# Fitting a minibinder to an Lrp/AsnC family regulator

The starting design is an 87-residue minibinder that rests its second helix against an Lrp/AsnC family transcriptional regulator from the Terrabacteria group and pairs its third strand with a target strand. All structures and binding effects here are computed predictions, not measurements.

Target sequence: MDAVDREIVRLLHADGRMSQERVAREVRLSRPAVHERIKRLEERGVIRGYRALVDWGALGQPLTAFIWVRTEGACGSSAEAIMGLRCEGVTVEECHRVTGEWCLLLKVRAASPLALQEVLEEIRDIPEVGGTMTTLALSTLYEDNMVRG

Starting design: GPELVGAVELRNGAREQLDEVIRRLEALAEGERARALVRFVIEVLEVFVPRMERDPGYEHTIQVAVVRIGPDELDALITVRSERKRN

Predicted starting complex, target first:
Amino acid sequence: MDAVDREIVRLLHADGRMSQERVAREVRLSRPAVHERIKRLEERGVIRGYRALVDWGALGQPLTAFIWVRTEGACGSSAEAIMGLRCEGVTVEECHRVTGEWCLLLKVRAASPLALQEVLEEIRDIPEVGGTMTTLALSTLYEDNMVRG
Amino acid sequence: GPELVGAVELRNGAREQLDEVIRRLEALAEGERARALVRFVIEVLEVFVPRMERDPGYEHTIQVAVVRIGPDELDALITVRSERKRN
């Protein structure tokens, strides 16, 4: 990945709807050349996709919580069970395997403290789960920051 | 710097303590922003504390630390820990 590819990624990370014509002007290439570079970046998985940044409060899930999960033994099957849960008013947005005793870290959007408590009860019902530790975000100060030049 | 103005810890069986905890938290609120923060903390506790009784196989601890960060401004750390009991 060369310096031009890095700049293309920076521009699209900051504005995923930027037209290929504008990208081409910014990096001083032809539109077909930019098209081919973007296609390769997508095929190689450097650009993993595009999606809207959303206001979760407007979607009825205004609470953000971080949940550490401790499992007995390997975390993989518990992570699959967690990501398979379907709880009304809750979205498990991210699931990370982290170092330490609390081996899974979840980022969760929830409609209410009750919805959050209900998904916690479902997580704790998973047989290999030995504990949860939850911290609620009071506000989100920075999220989805744009890549800066 | 920030000043700790309240600390509350609630464990299994703490339901009867909830009213007193709420009163203590309400006493910290001076001004609209501080009252909004305290109201949110109370809402969380009013949901989580009674629900601890539904998972008696777990030891639950809720910790709340309230910090004054300005004349009309509070911040809070709410941590809920639940660990499966052993025989």

The binder's Leu37, Phe40 and Ile78 meet a hydrophobic patch formed by target Leu63, Leu136 and Leu138. Its Phe48 and Arg51 face the target helix beginning at Pro113, while its Tyr58 and Ser82 lie against target Arg124. Each round mutates the current lead, initially this design.

## Round 1

Is the binder predicted to bind worse with Glu43 to Phe and Glu83 to Met?

Yes, worse. On helix 2, Phe43 touches target Pro113 just as glutamate did. On strand 3, Met83 packs against target Arg70 and Trp102 but gives up the salt bridge to Arg70. That lost charge pair may be the cost, though the two mutations cannot be separated. Neither is kept.

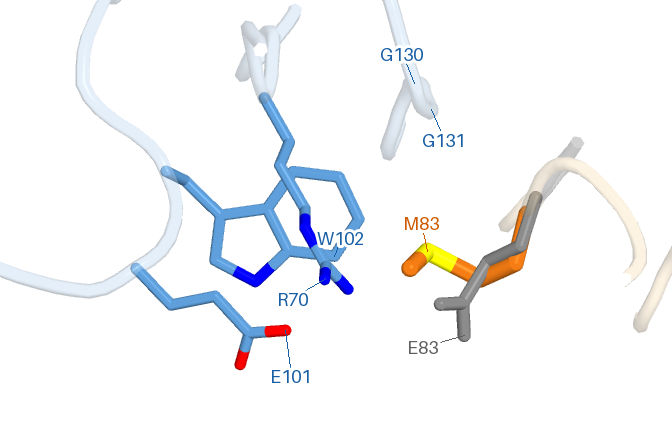
Glu83 to Met near target Arg70, Glu101 and Trp102, with the old side chain gray, the new one orange and target residues blue. Throughout, dashed lines are the polar contacts of just the one model drawn; some don't hold up in repeat predictions, and the text doesn't count them.

## Round 2

Do Arg51 to Phe and Ile78 to His improve predicted recognition?

No, it worsens greatly, and the binder can no longer be placed reliably. Arg51 formed salt bridges with target Glu118 and Glu121, which phenylalanine cannot do. Ile78, on strand 3, lay against target Leu136, a greasy partner for a polar histidine. Either change could be responsible, and both are dropped.

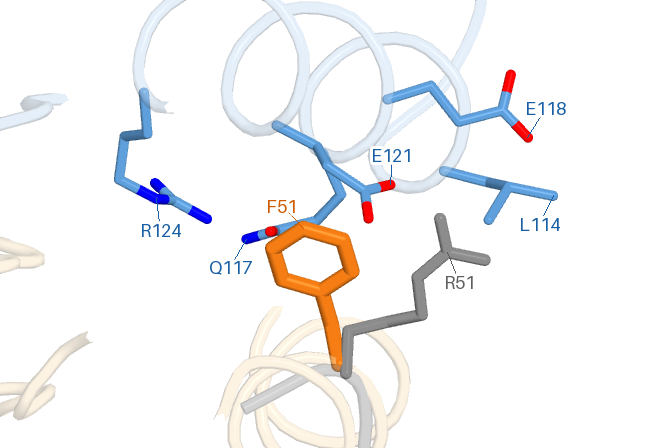
Arg51 to Phe beside target Gln117, Glu118 and Glu121.

## Round 3

Can Phe48 to Gln with Arg51 to Leu be regarded as beneficial?

No, the pair is predicted to be very detrimental, leaving the binding position uncertain. Phe48 covered target Pro113, Leu116, Gln117 and Leu120. Putting an amide on this mostly nonpolar surface while removing the charge facing the target's glutamates probably undermines the grip of helix 2. The lead stands.

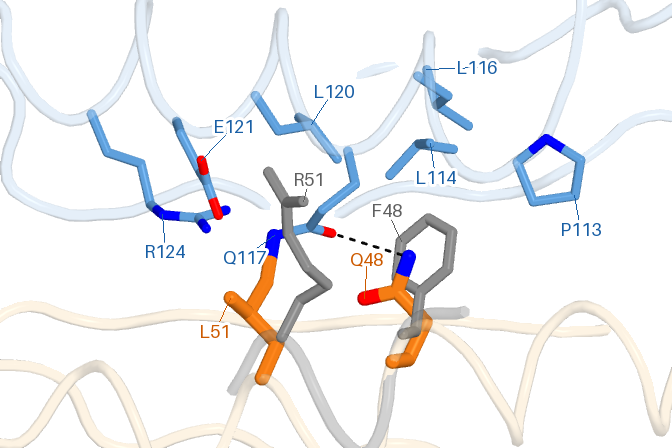
Phe48 to Gln and Arg51 to Leu along target Pro113, Leu116, Gln117, Leu120 and Glu121.

## Round 4

What does Ile62 to Leu do to binding?

Predicted binding is essentially unaltered. Neither isomer makes lasting contact with the target from this spot on strand 2. The binder's Arg84 gains a hydrogen bond to the backbone of target Ile126, without evident benefit. Ile62 stays.

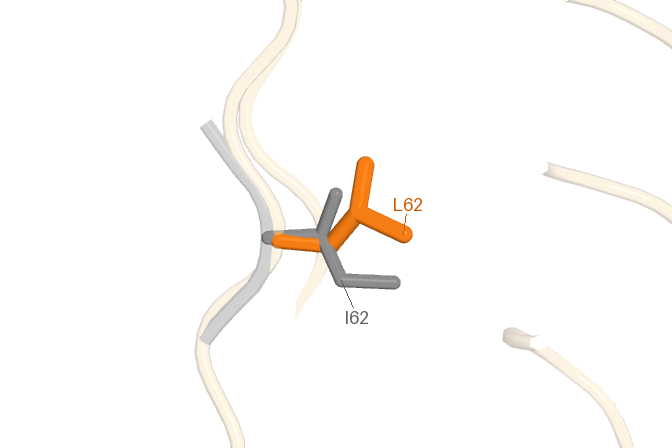
Ile62 to Leu, with no target residue near enough to draw.

## Round 5

Is Gln63 to Glu beneficial, detrimental or neutral?

Neutral, by prediction. This strand 2 residue has no consistent target contact in either form, so the added negative charge presumably has little to attract or repel. It is not adopted.

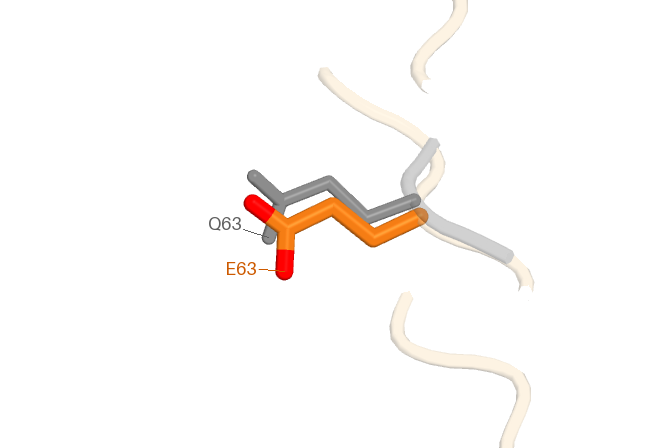
Gln63 to Glu, with no target residue within drawing range.

## Round 6

Is a variant with Phe40 to Leu and Val47 to Gln expected to bind worse than the current lead?

Yes, it is. Both sit on helix 2. Leu40 still reaches target Leu63 and Leu138 but loses Leu136. Gln47 keeps valine's contacts with target Pro113 and Leu114, now with a polar side chain. Thinner hydrophobic cover at either site could explain the decline, and the pair is discarded.

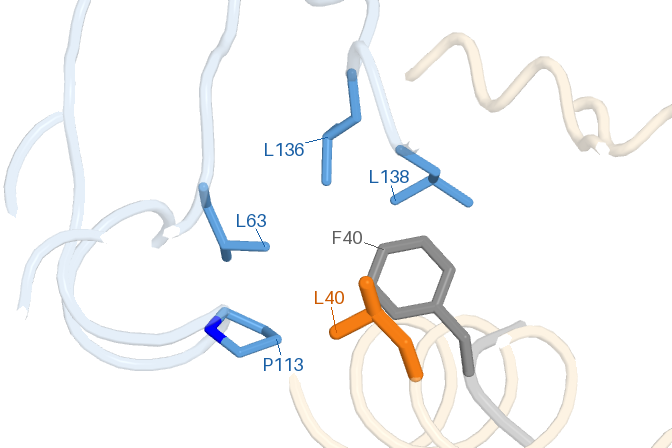
Phe40 to Leu among target Leu63, Pro113, Leu136 and Leu138.

## Round 7

Does Ala76 to Gly improve recognition?

No, predicted recognition is about the same. This strand 3 position only grazes target Leu138 before and after, so its methyl group seems to contribute little. The lead keeps alanine.

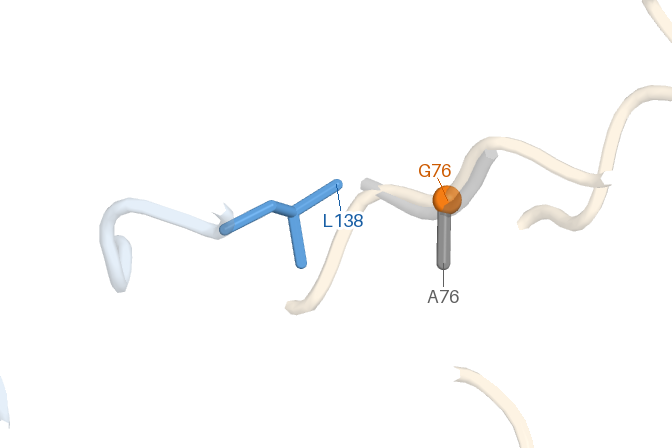
Ala76 to Gly next to target Leu138.

## Round 8

Do Phe48 to Leu and Arg81 to Ala help the binder engage the target?

No, the predicted harm is large. Leu48 retains only target Gln117, losing Pro113, Leu116 and Leu120. On strand 3, Ala81 leaves target Trp102 and merely brushes Thr132 and Met133. Leucine's poor reach suggests that position 48 needs size as well as hydrophobicity, although the shortened residue 81 may share the blame. Neither is retained.

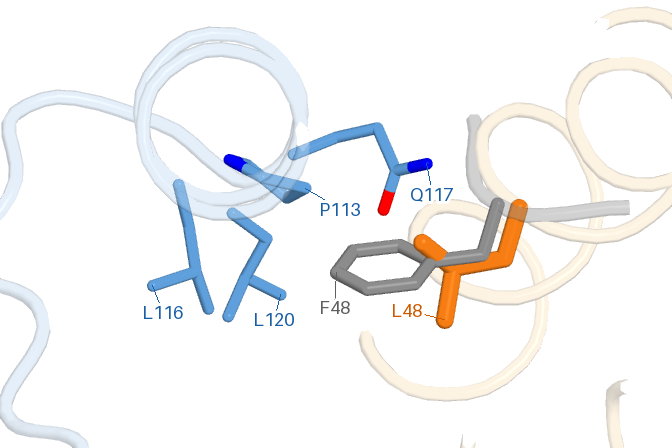
Phe48 to Leu facing target Pro113, Leu116, Gln117 and Leu120.

## Round 9

What follows for binding from Leu37 to Phe and Phe40 to Lys?

Predicted binding is reduced. Phe37 contacts target Leu138 as leucine did, but Lys40 loses target Leu63 and Leu136 and hardly reaches Leu138. The binder's Val44 picks up Leu136, while its Glu43 leaves target Pro113. A charged residue facing the leucine patch is the likelier culprit. The lead is unchanged.

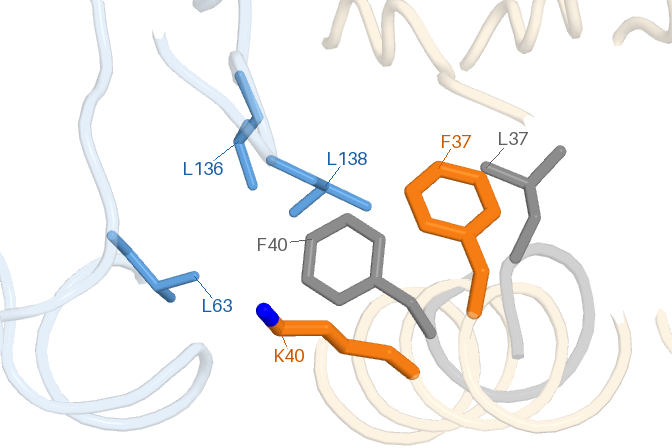
Phe40 to Lys and Leu37 to Phe by target Leu63, Leu136 and Leu138.

## Round 10

Taken together, are His60 to Tyr and Ala76 to Ser helpful, harmful or neutral?

They are predicted to be neutral. On strand 2, Tyr60 loses histidine's faint contact with target Arg124, and the binder's Ser82 stops packing there too. Ser76 skims target Leu138 as alanine did. Both mutated positions appear peripheral, and neither change is carried forward.

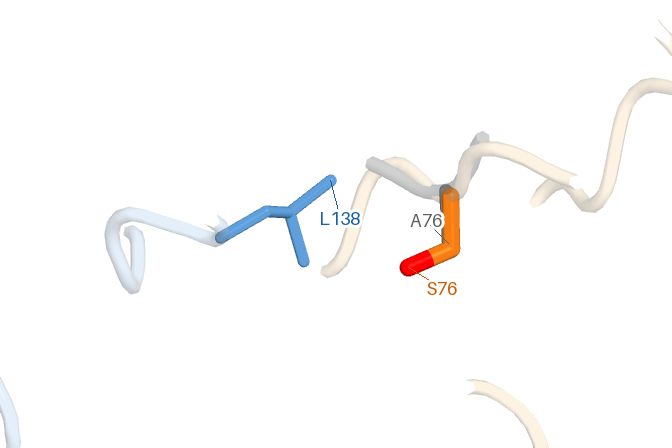
Ala76 to Ser alongside target Leu138.

## Round 11

Does Val80 to Tyr make the binder worse than the current lead?

No, it is predicted to bind better. Valine offered only backbone hydrogen bonding to target Thr134. Tyrosine preserves that strand pairing, packs against target Gln117 and Leu120, and hydrogen bonds to Gln117. The binder's Phe48 cedes target Pro113 and Leu120, but a long ring with a polar tip, reaching from the strand to the target helix, apparently more than compensates. This variant becomes the current lead.

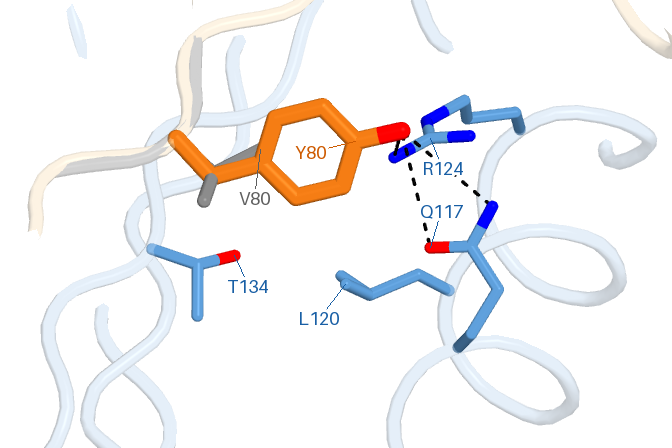
Val80 to Tyr amid target Gln117, Leu120, Arg124 and Thr134.

## Round 12

Do Tyr58 to Glu and Glu83 to Arg improve recognition?

No, predicted recognition falls sharply. On strand 2, Tyr58 packed on target Arg124 and hydrogen bonded to the backbone of Arg124 and Val129; glutamate trades all this for a salt bridge to Arg124. Arg83 turns attraction to target Arg70 into likely repulsion. The binder's Tyr80 and Ser82 also lose hydrogen bonds to target Gln117 and Arg124, respectively. The new bridge seems a poor exchange, and both mutations are dropped.

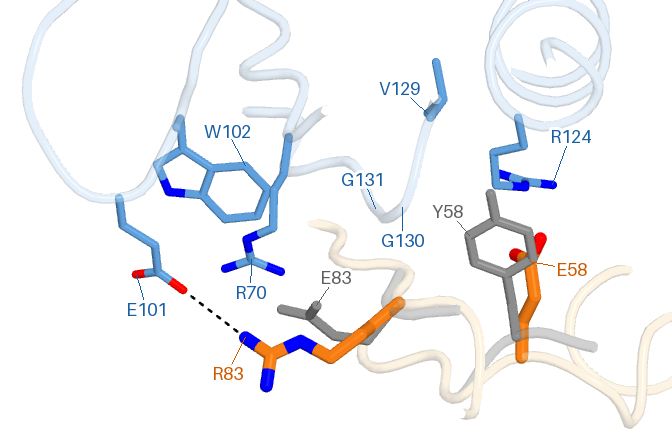
Glu83 to Arg and Tyr58 to Glu near target Arg70, Trp102, Arg124 and Val129.

## Round 13

Can Arg51 to Phe with Asp75 to Tyr be counted as beneficial?

No, the prediction is that they are detrimental. Phe51 lies against target Gln117 and Glu121, but the salt bridges to Glu118 and Glu121 are gone. Tyr75, on strand 3, makes fuller contact with target Leu138, and the binder's Phe40 and Val44 pick up target Leu136. The extra packing probably cannot replace the charge pairing. The lead holds.

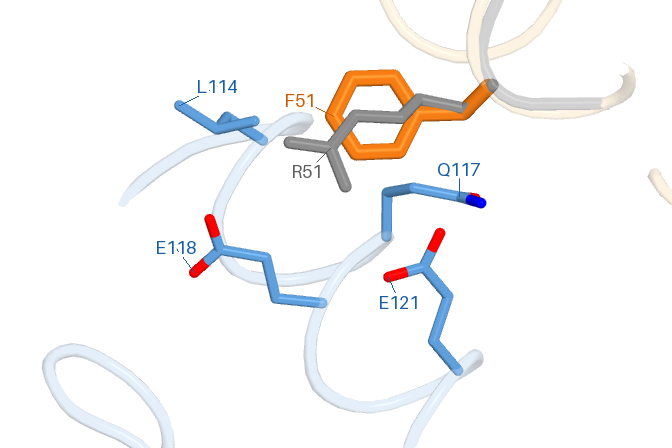
Arg51 to Phe opposite target Leu114, Gln117, Glu118 and Glu121.

## Round 14

How do Tyr58 to Trp and Ser82 to Thr affect binding?

Predicted binding is enhanced. Trp58 gives up tyrosine's hydrogen bonds to the target backbone but spreads its larger ring over target Arg124, Val129 and Gly130. Thr82 keeps the Arg124 packing and the strand pairing with target Thr132, while its side-chain hydrogen bond moves from Arg124 to Thr132. Threonine's branched shape also suits a strand. The binder's Phe40 and Phe48 regain target Leu136 and Pro113, respectively. The credit cannot be divided, and both mutations join the current lead.

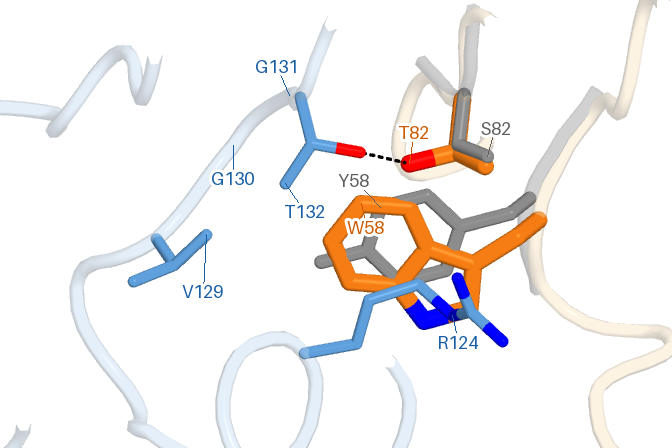
Ser82 to Thr and Tyr58 to Trp around target Arg124, Val129, Gly130 and Thr132.

## Round 15

Is Trp58 to Ser best called beneficial, detrimental or neutral?

Detrimental, according to the prediction. Serine has no lasting contact with the surface that tryptophan covered, and a new hydrogen bond from the binder's Tyr80 to target Arg124 does not make up for it. This single change supports a large ring at 58, without showing that tryptophan beats tyrosine. Trp58 stays.

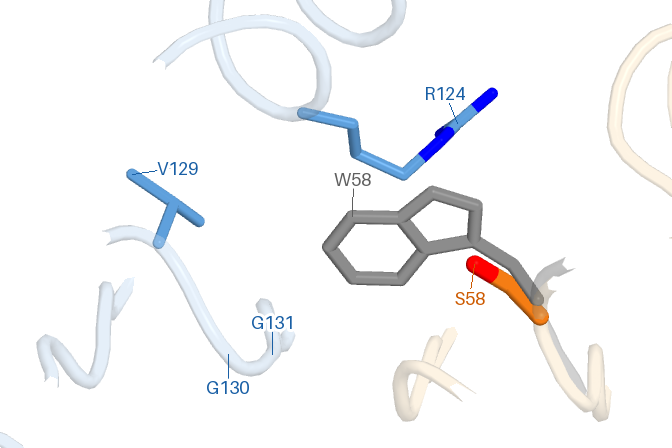
Trp58 to Ser near target Arg124, Val129 and Gly130.

## Round 16

Is predicted binding worse with Tyr80 to Trp and Thr82 to Ser?

Yes, it is worse. Trp80 touches target Gln117 but loses the hydrogen bond to it and the packing on Leu120, while the binder's Phe48 slips off target Leu116. Ser82 keeps only its backbone pairing with target Thr132. The bulkier ring may fit poorly, or threonine's contacts may be missed. Neither mutation is kept.

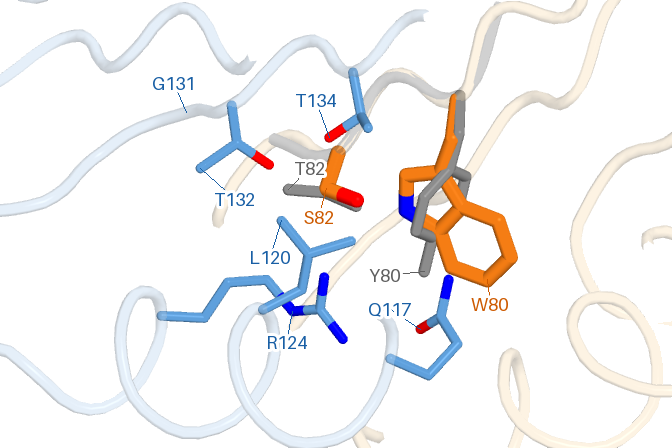
Tyr80 to Trp and Thr82 to Ser with target Gln117, Leu120, Arg124, Thr132 and Thr134.

## Round 17

Do Pro50 to Ala and Thr82 to Glu give better recognition?

No, predicted recognition worsens. Position 50, on helix 2, makes no regular target contact in either form. Glu82 retains threonine's contacts and adds a salt bridge to target Arg124. Elsewhere, the binder's Leu37 leaves target Leu138 and its Ile78 gains backbone pairing with target Leu136. These contacts do not clearly explain the decline. The lead remains.

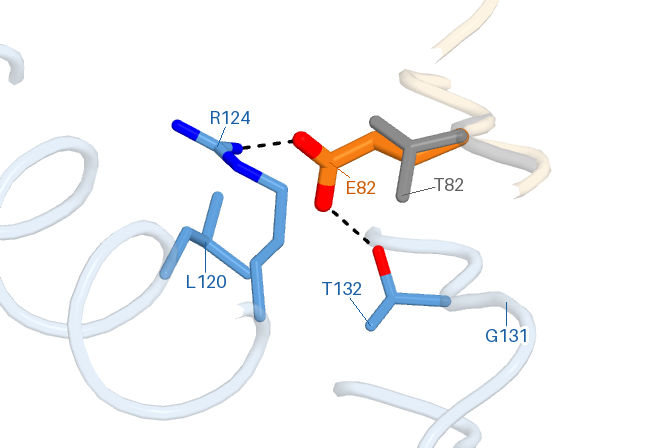
Thr82 to Glu near target Leu120, Arg124 and Thr132.

## The resulting design

The best design is the one from round 14, carrying Tyr58 to Trp, Val80 to Tyr and Ser82 to Thr. It is predicted to bind far better than the start, with a confidently modelled interface.

Final design: GPELVGAVELRNGAREQLDEVIRRLEALAEGERARALVRFVIEVLEVFVPRMERDPGWEHTIQVAVVRIGPDELDALITYRTERKRN

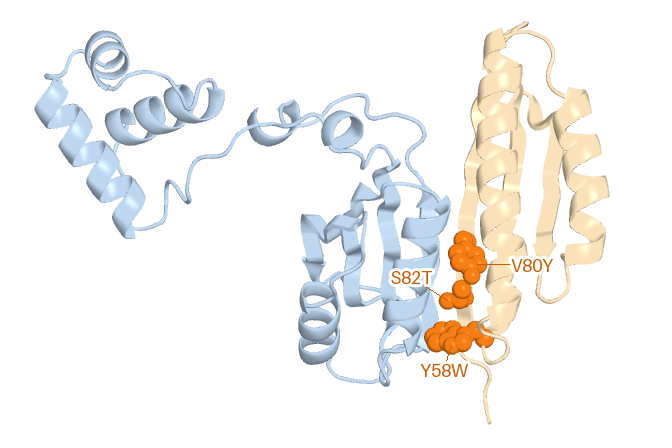
The whole final complex, with the target pale blue, the binder pale orange and side chains that differ from the start as orange spheres.

## What the target wants

The predictions favor a binder strand paired with target Gly130, Thr132 and Thr134, with side chains that reach the neighboring helix. The clearest evidence is for tyrosine at binder position 80, against target Gln117 and Leu120, and a large aromatic at 58, over target Arg124 and Val129. Threonine at 82 accompanies them well.

Paired mutations suggest, less directly, keeping phenylalanine at binder position 40 for the leucine patch and at 48 for target Pro113 and Leu116. They also favor Arg51 opposite target Glu118 and Glu121, and Glu83 opposite target Arg70.

The predictions discourage shrinking those aromatic anchors, making them polar, or removing the existing charge pairs. Adding a glutamate to pair with target Arg124 appears only in variants that fare worse, and the changes tried at binder positions 60, 62, 63 and 76 make little difference.